# Nanobody replacements at a mixed surface of phosphopantetheine adenylyltransferase

The binding site on Cutibacterium acnes phosphopantetheine adenylyltransferase places leucine and methionine side chains beside charged groups and exposed loop backbone. A nanobody must cover the nonpolar surface without leaving nearby polar groups short of partners. All structures and outcomes here come from a structural model and remain unverified by experiment.

Target sequence: MKAVFSGSFDPITLGHVDIVTRAAELIDEVVVGVAVNSAKNGIFSMDERVAFVKDAVADIPGVEVALVDGLLVDFCTEMGADAIIRGLRFGGDFDYELQMAHLNKAMSGIETILLPAGREFGTISSSMIRSAACNGGNVSEFVPGMVNTALHERFPH

Starting nanobody: QVQLQESGGGLVQAGGSLRLSCAASGRTDSILLMGWFRQAPGKEREFVAAISWGSGNTYDADSVKGRFAISRDNAKNTVYLQMNSLKPEDTAVYYCAAFADDDGDYDYGVLVYWGQGTQVTVSS

Computed backbone of the complex, before any changes:
Amino acid sequence: MKAVFSGSFDPITLGHVDIVTRAAELIDEVVVGVAVNSAKNGIFSMDERVAFVKDAVADIPGVEVALVDGLLVDFCTEMGADAIIRGLRFGGDFDYELQMAHLNKAMSGIETILLPAGREFGTISSSMIRSAACNGGNVSEFVPGMVNTALHERFPH
Amino acid sequence: QVQLQESGGGLVQAGGSLRLSCAASGRTDSILLMGWFRQAPGKEREFVAAISWGSGNTYDADSVKGRFAISRDNAKNTVYLQMNSLKPEDTAVYYCAAFADDDGDYDYGVLVYWGQGTQVTVSS
Repeated sequence: MKAVFSGSFDPITLGHVDIVTRAAELIDEVVVGVAVNSAKNGIFSMDERVAFVKDAVADIPGVEVALVDGLLVDFCTEMGADAIIRGLRFGGDFDYELQMAHLNKAMSGIETILLPAGREFGTISSSMIRSAACNGGNVSEFVPGMVNTALHERFPH
Repeated sequence: QVQLQESGGGLVQAGGSLRLSCAASGRTDSILLMGWFRQAPGKEREFVAAISWGSGNTYDADSVKGRFAISRDNAKNTVYLQMNSLKPEDTAVYYCAAFADDDGDYDYGVLVYWGQGTQVTVSS
């Protein structure tokens, strides 16, 4: 079984790493798909985001990193993936995730696996990390080490 | 925000044709995919057809294969559904939908915007 976990990862957080790690324990092959397009208020280039993701998942067996340009279901078909992985956070829009799962299934036959975020990561998002780091906040507990270093270089005190 | 405006619905005899249009406005630079869904009375909303905004790839439900064709005009931010060989079971409210990248934190989980719907009635 092959599944895709995709995102902008601007930046990747430890919440994302938690989902990838748990998915890799259940699924033979996990592809972390880094979107070519950045987040609306993103701060890192595509090359930076790819480097962060590769570093963050380097030690997780059965994980590869790839670029996603365009629709996720087209990428999944190209990669021979059987499923899409989505993380669910507290306060997340479950009805939205259900609608997307049904659409992706109807368009491509690809199933969606929903994984609840670990309790310690239930409120972490890339946008929260960007905002906190921009304002001098300490985000080291929420991001991989390479990301933390890059955030300090981007937003020096 | 994306706003959607459908047009082209109406009453048609079985075997006839209609062309639906859906124009998008607002933050249209974020659109990844546009398409059509339909809902008959007492039934769940079902997928009909979609077109990728970047690649132009099309996706059709089995129930409409060979009869409906989706197309786009990116300059007008408009998608079209050509419906041929209409059957009474195609009677439904047809909803335009746009799937747009919002903020990037949901990472290919996109926001869905819906039109108000347009009635298509196929008489026997």

Numbering is sequential along each chain rather than by an antibody scheme. Each mutant is built on and compared with the working design, the best up to that point.

## CDR1 and CDR3

If L33F is engineered into the binder, the target is predicted to find it a looser partner. In CDR1, L33 rests against target L71 and M107, whereas the mutant has no reliable placement. The ring may be too bulky for this space.

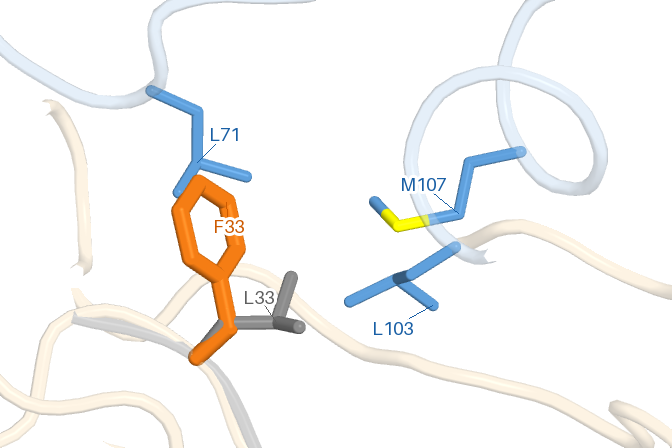
L33F laid onto the earlier design's pose near target L71, L103 and M107, with the old side chain gray, the new one orange and target residues blue. In every panel, a dashed line is a polar contact in that particular model; the text goes by what most predictions agree on, which may be fewer bonds.

The D107L variant shows reduced predicted binding, and its docking is uncertain. In CDR3, D107 hydrogen-bonds to target R86 through its backbone, which leucine also has, so that contact does not explain the loss.

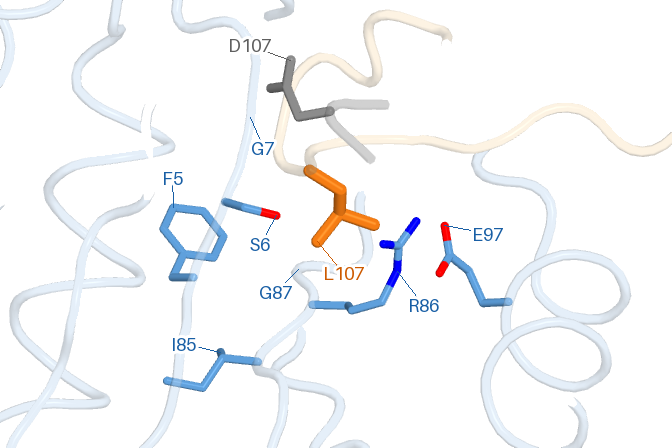
D107L near target S6, G7, R86 and E97.

For D101Y, computed binding is higher, and the mutant becomes the working design. This CDR3 aspartate only grazes target S38, while the larger tyrosine lies against target N37, probably adding useful surface. Binder L32 also gains target G70, although binder V110 stops packing against target M100.

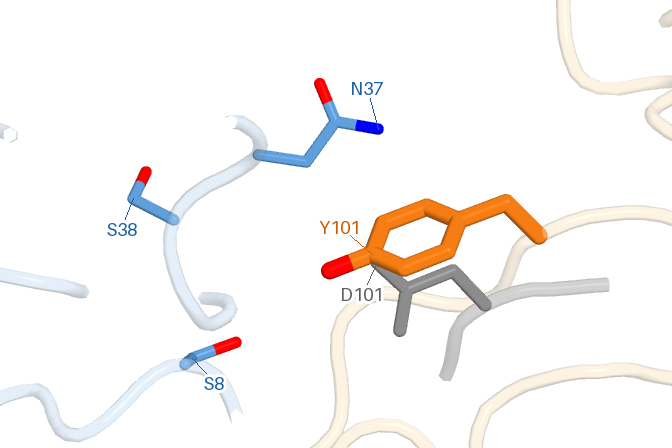
D101Y beside target S8, N37 and S38.

With L33V, predicted affinity falls and no dependable pose emerges. Valine may be too short to reach target L71 and M107. Since phenylalanine also fares worse, the position appears sensitive to size and shape.

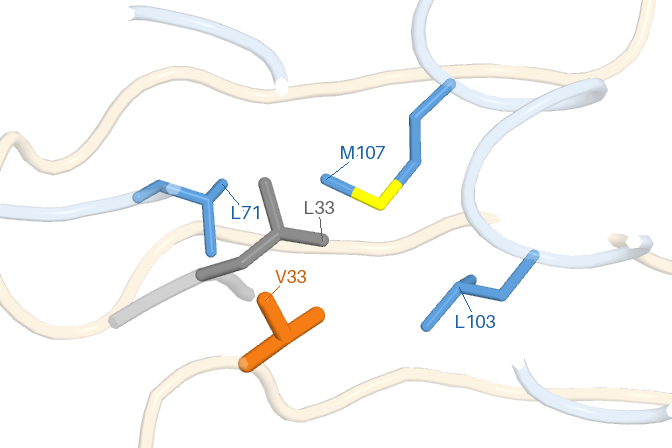
L33V near target L71, L103 and M107.

## CDR2 and CDR3 around target L71

If S52M is introduced, the target is expected to find a much looser partner. In the working design, this CDR2 serine hydrogen-bonds to target D74. Methionine adds bulk and cannot donate to a carboxylate, which may be why the complex becomes uncertain.

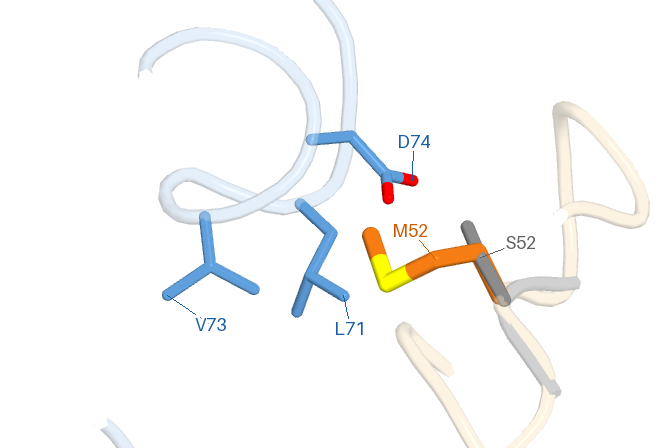
S52M laid onto the earlier design's pose near target L71, V73 and D74.

The F99L variant shows improved modelled binding and is carried forward. Both side chains at this CDR3 position contact target M100 and L103. The partners are unchanged, so a better fit of leucine against this helix is only an inference.

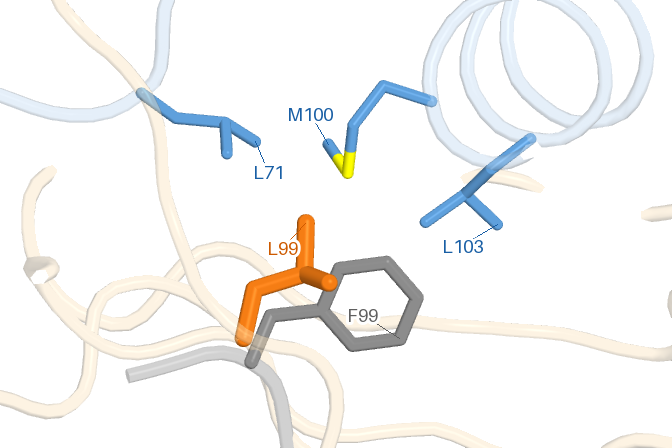
F99L beside target L71, M100 and L103.

For Y108S, predicted binding is about steady, and the working design stands. In CDR3, Y108 contacts target S6, G7, A35, V68 and L72 and hydrogen-bonds to the G70 backbone. Serine instead bonds to target Y96 and, through its backbone, to target S8. These polar contacts may offset the lost ring.

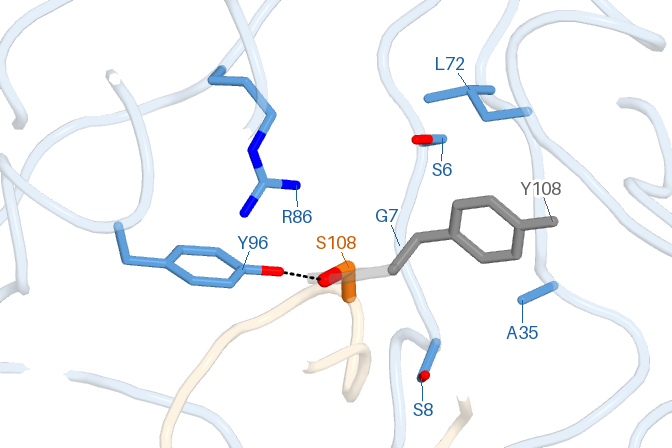
Y108S among target S6, G7, S8, A35, L72 and Y96.

With S52N/Y106T, computed affinity stays roughly where it was, and neither replacement is retained. Asparagine keeps the bond to target D74 and adds contact with target L71, but binder S55 and N57 lose their bonds to D74, suggesting an even trade. Neither residue at CDR3 position 106 has a stable partner.

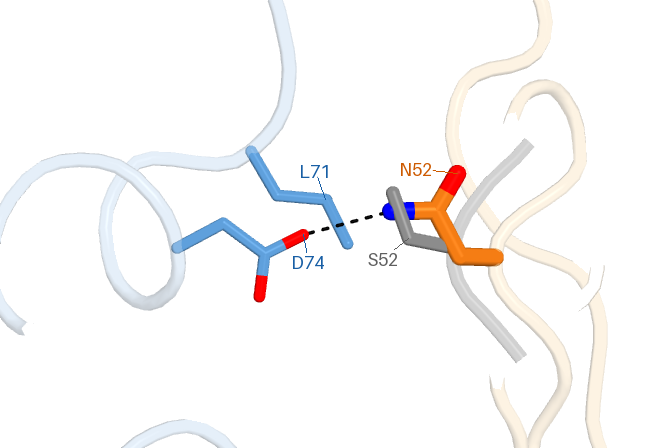
S52N beside target L71 and D74.

If S52G/N57Y/L99Y/V112Y is built into the binder, the predicted partnership is far looser, with no trustworthy pose. The mutant removes the CDR2 serine and asparagine that bond to target D74, and puts large rings in CDR3 near target M100. Lost bonds or crowding could be responsible.

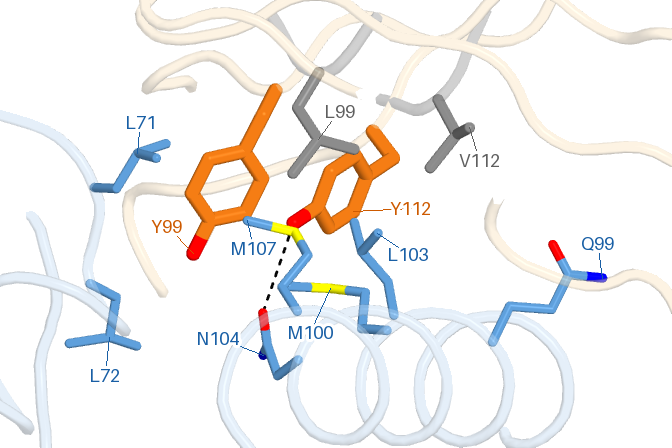
L99Y and V112Y near target Q99, M100, L103 and M107.

The S52P/Y101F variant shows greatly reduced predicted binding and cannot be placed reliably. Proline removes the hydroxyl serving target D74 and constrains CDR2, while phenylalanine keeps the ring that lay against target N37. Proline is the likelier cause, though it is not tested alone.

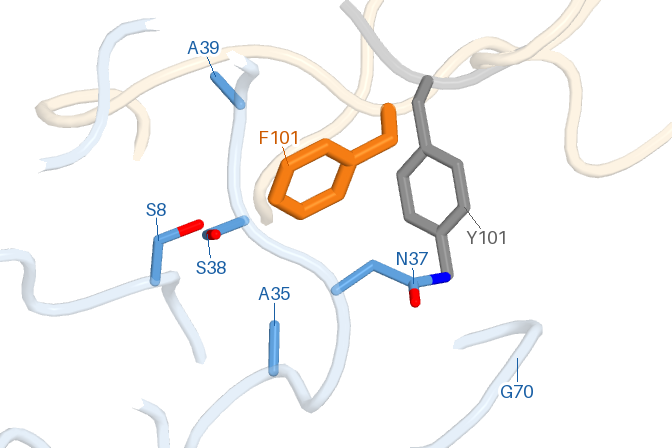
Y101F near target N37, S38 and G70.

For S52L/Y106I, modelled binding is much lower and the arrangement is unresolved. Binder Y106 has no persistent contact to lose here, so suspicion falls on leucine, which cannot hydrogen-bond to target D74.

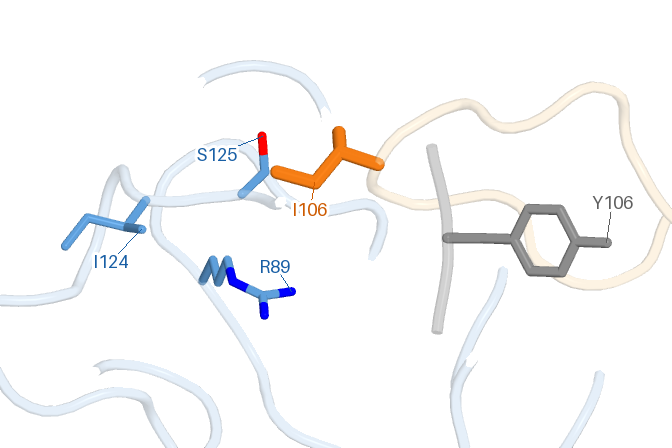
Y106I laid onto the earlier design's pose near target R89, I124 and S125.

With L99P, predicted affinity falls sharply and the binder shifts. Leucine contacts target M100 and L103, whereas proline only brushes L103. Binder D107 and V110 also lose their hydrogen bonds to target H16 and Y96, respectively, suggesting that proline distorts CDR3.

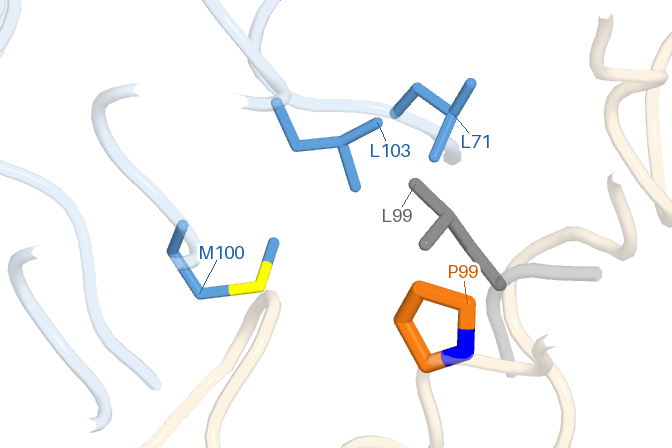
L99P near target L71, M100 and L103.

## Target D74 and the helix around M100

If S52N/N57K/Y108S/V112L is engineered in, the target is predicted to find a tighter partner, and this becomes the working design. Binder N52 preserves the hydrogen bond to target D74, and K57 turns another into a salt bridge. Binder L112 packs against target Q99, M100 and L103, which valine scarcely reached, while S108 gives up the tyrosine's contacts. Earlier mutants containing S52N or Y108S were about neutral, making the lysine and leucine plausible contributors, but neither is isolated.

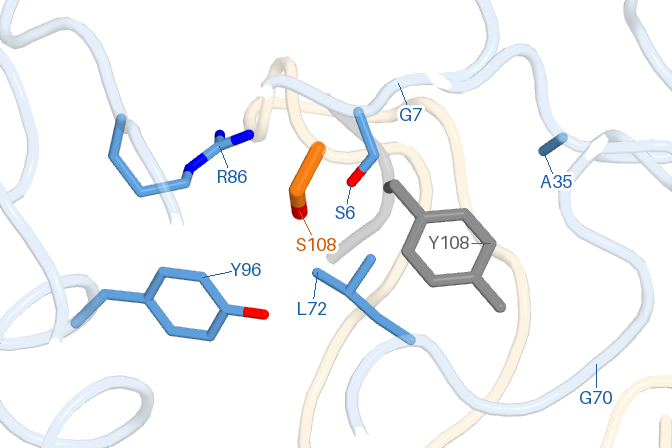
Y108S near target G7, R86 and Y96.

The D105K/L111R variant shows improved computed binding and is adopted. Within CDR3, position 105 loses a backbone hydrogen bond to target R89, and position 111 loses most of its contact with target Y96. Elsewhere, binder Y101 bonds to the target G70 backbone, and the binder G104 backbone bonds to target R130. The benefit may be indirect, through loop positioning.

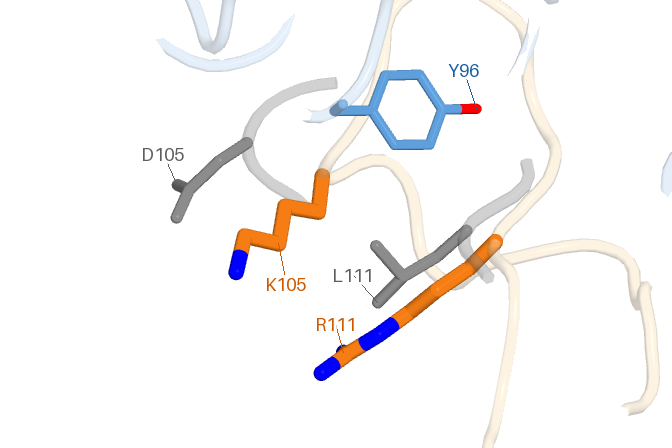
L111R and D105K, with target Y96.

For N52S/K57N/Y101G/L112P, predicted binding is lower. Binder S52 and N57 still hydrogen-bond to target D74, but the salt bridge is gone. Glycine abandons target N37 and G70, and proline only skims target Q99. Any of these losses could contribute.

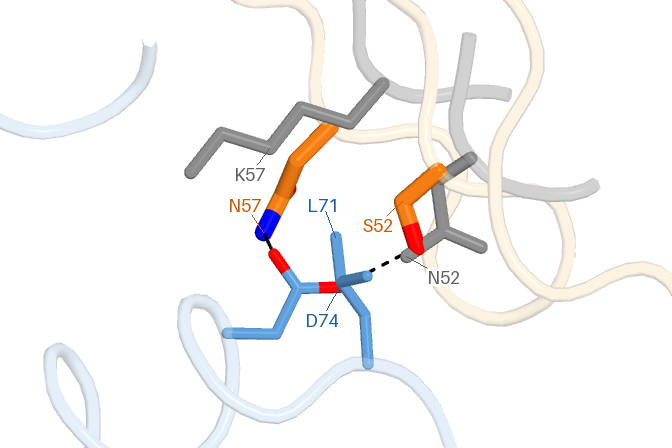
N52S and K57N beside target L71 and D74.

With N52H/D103Q/Y106L/V110I, expected affinity falls steeply. Histidine keeps contact with target L71 but not the bond to D74. Binder Y106, which now lies against target D93 and Y96, gives way to a leucine with no stable partner. Position 103 still only grazes target N41, and position 110 keeps its backbone bond to target Y96, so the histidine and leucine are the stronger suspects.

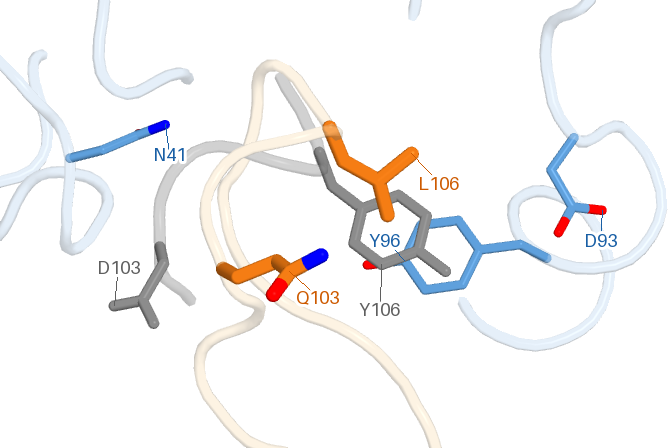
D103Q and Y106L near target N41, D93 and Y96.

If Y59A is introduced, the target is predicted to find a looser partner. This CDR2 tyrosine covers target L71 and M107 and hydrogen-bonds to D74, whereas alanine reaches only M107. The binder K57 salt bridge also disappears, suggesting that the tyrosine helps organize the contacts around target D74.

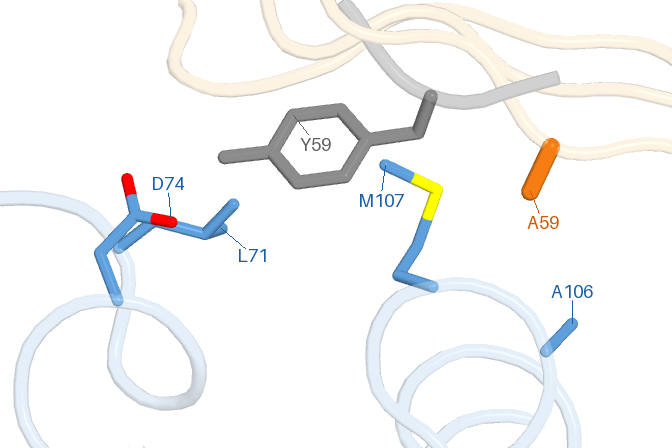
Y59A near target L71, D74, A106 and M107.

## The complete interface

The best design carries S52N/N57K/F99L/D101Y/D105K/Y108S/L111R/V112L. It is predicted to bind far better than the starting nanobody, with a confidently modelled interface.

Final nanobody: QVQLQESGGGLVQAGGSLRLSCAASGRTDSILLMGWFRQAPGKEREFVAAINWGSGKTYDADSVKGRFAISRDNAKNTVYLQMNSLKPEDTAVYYCAALAYDDGKYDSGVRLYWGQGTQVTVSS

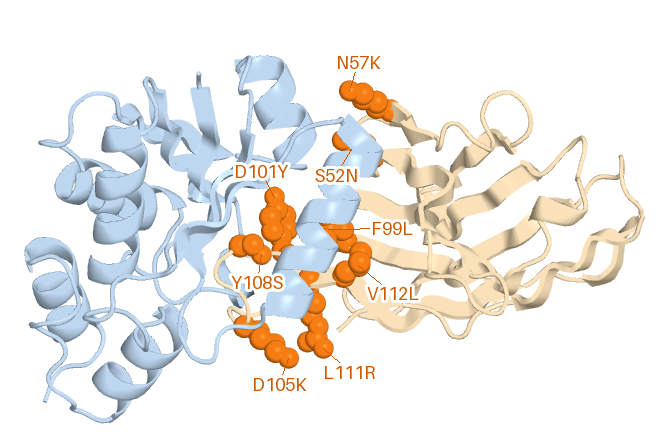
The final complex, with the target pale blue, the binder pale orange and side chains that differ from the start as orange spheres.

The predictions favor polar partners around target D74: serine or asparagine at binder position 52, tyrosine at 59 and probably lysine at 57. Target L71, M100, L103 and M107 call for well-fitted nonpolar side chains, notably leucine at binder positions 33 and 99, alongside framework F37 and F47.

In CDR3, the predictions favor tyrosine at 101 against target N37, and retention of D107, which in the final design bonds to target S8 and H16 and forms a salt bridge with R89. Binder Y106 and L112 supply further packing, though their individual value is untested, while position 108 accepts tyrosine or serine.

The changes to avoid are phenylalanine or valine at binder position 33, proline at 99, leucine at 107 and alanine at 59. Position 52 warrants particular care, since every mutant with anything other than serine or asparagine there is predicted to bind far worse.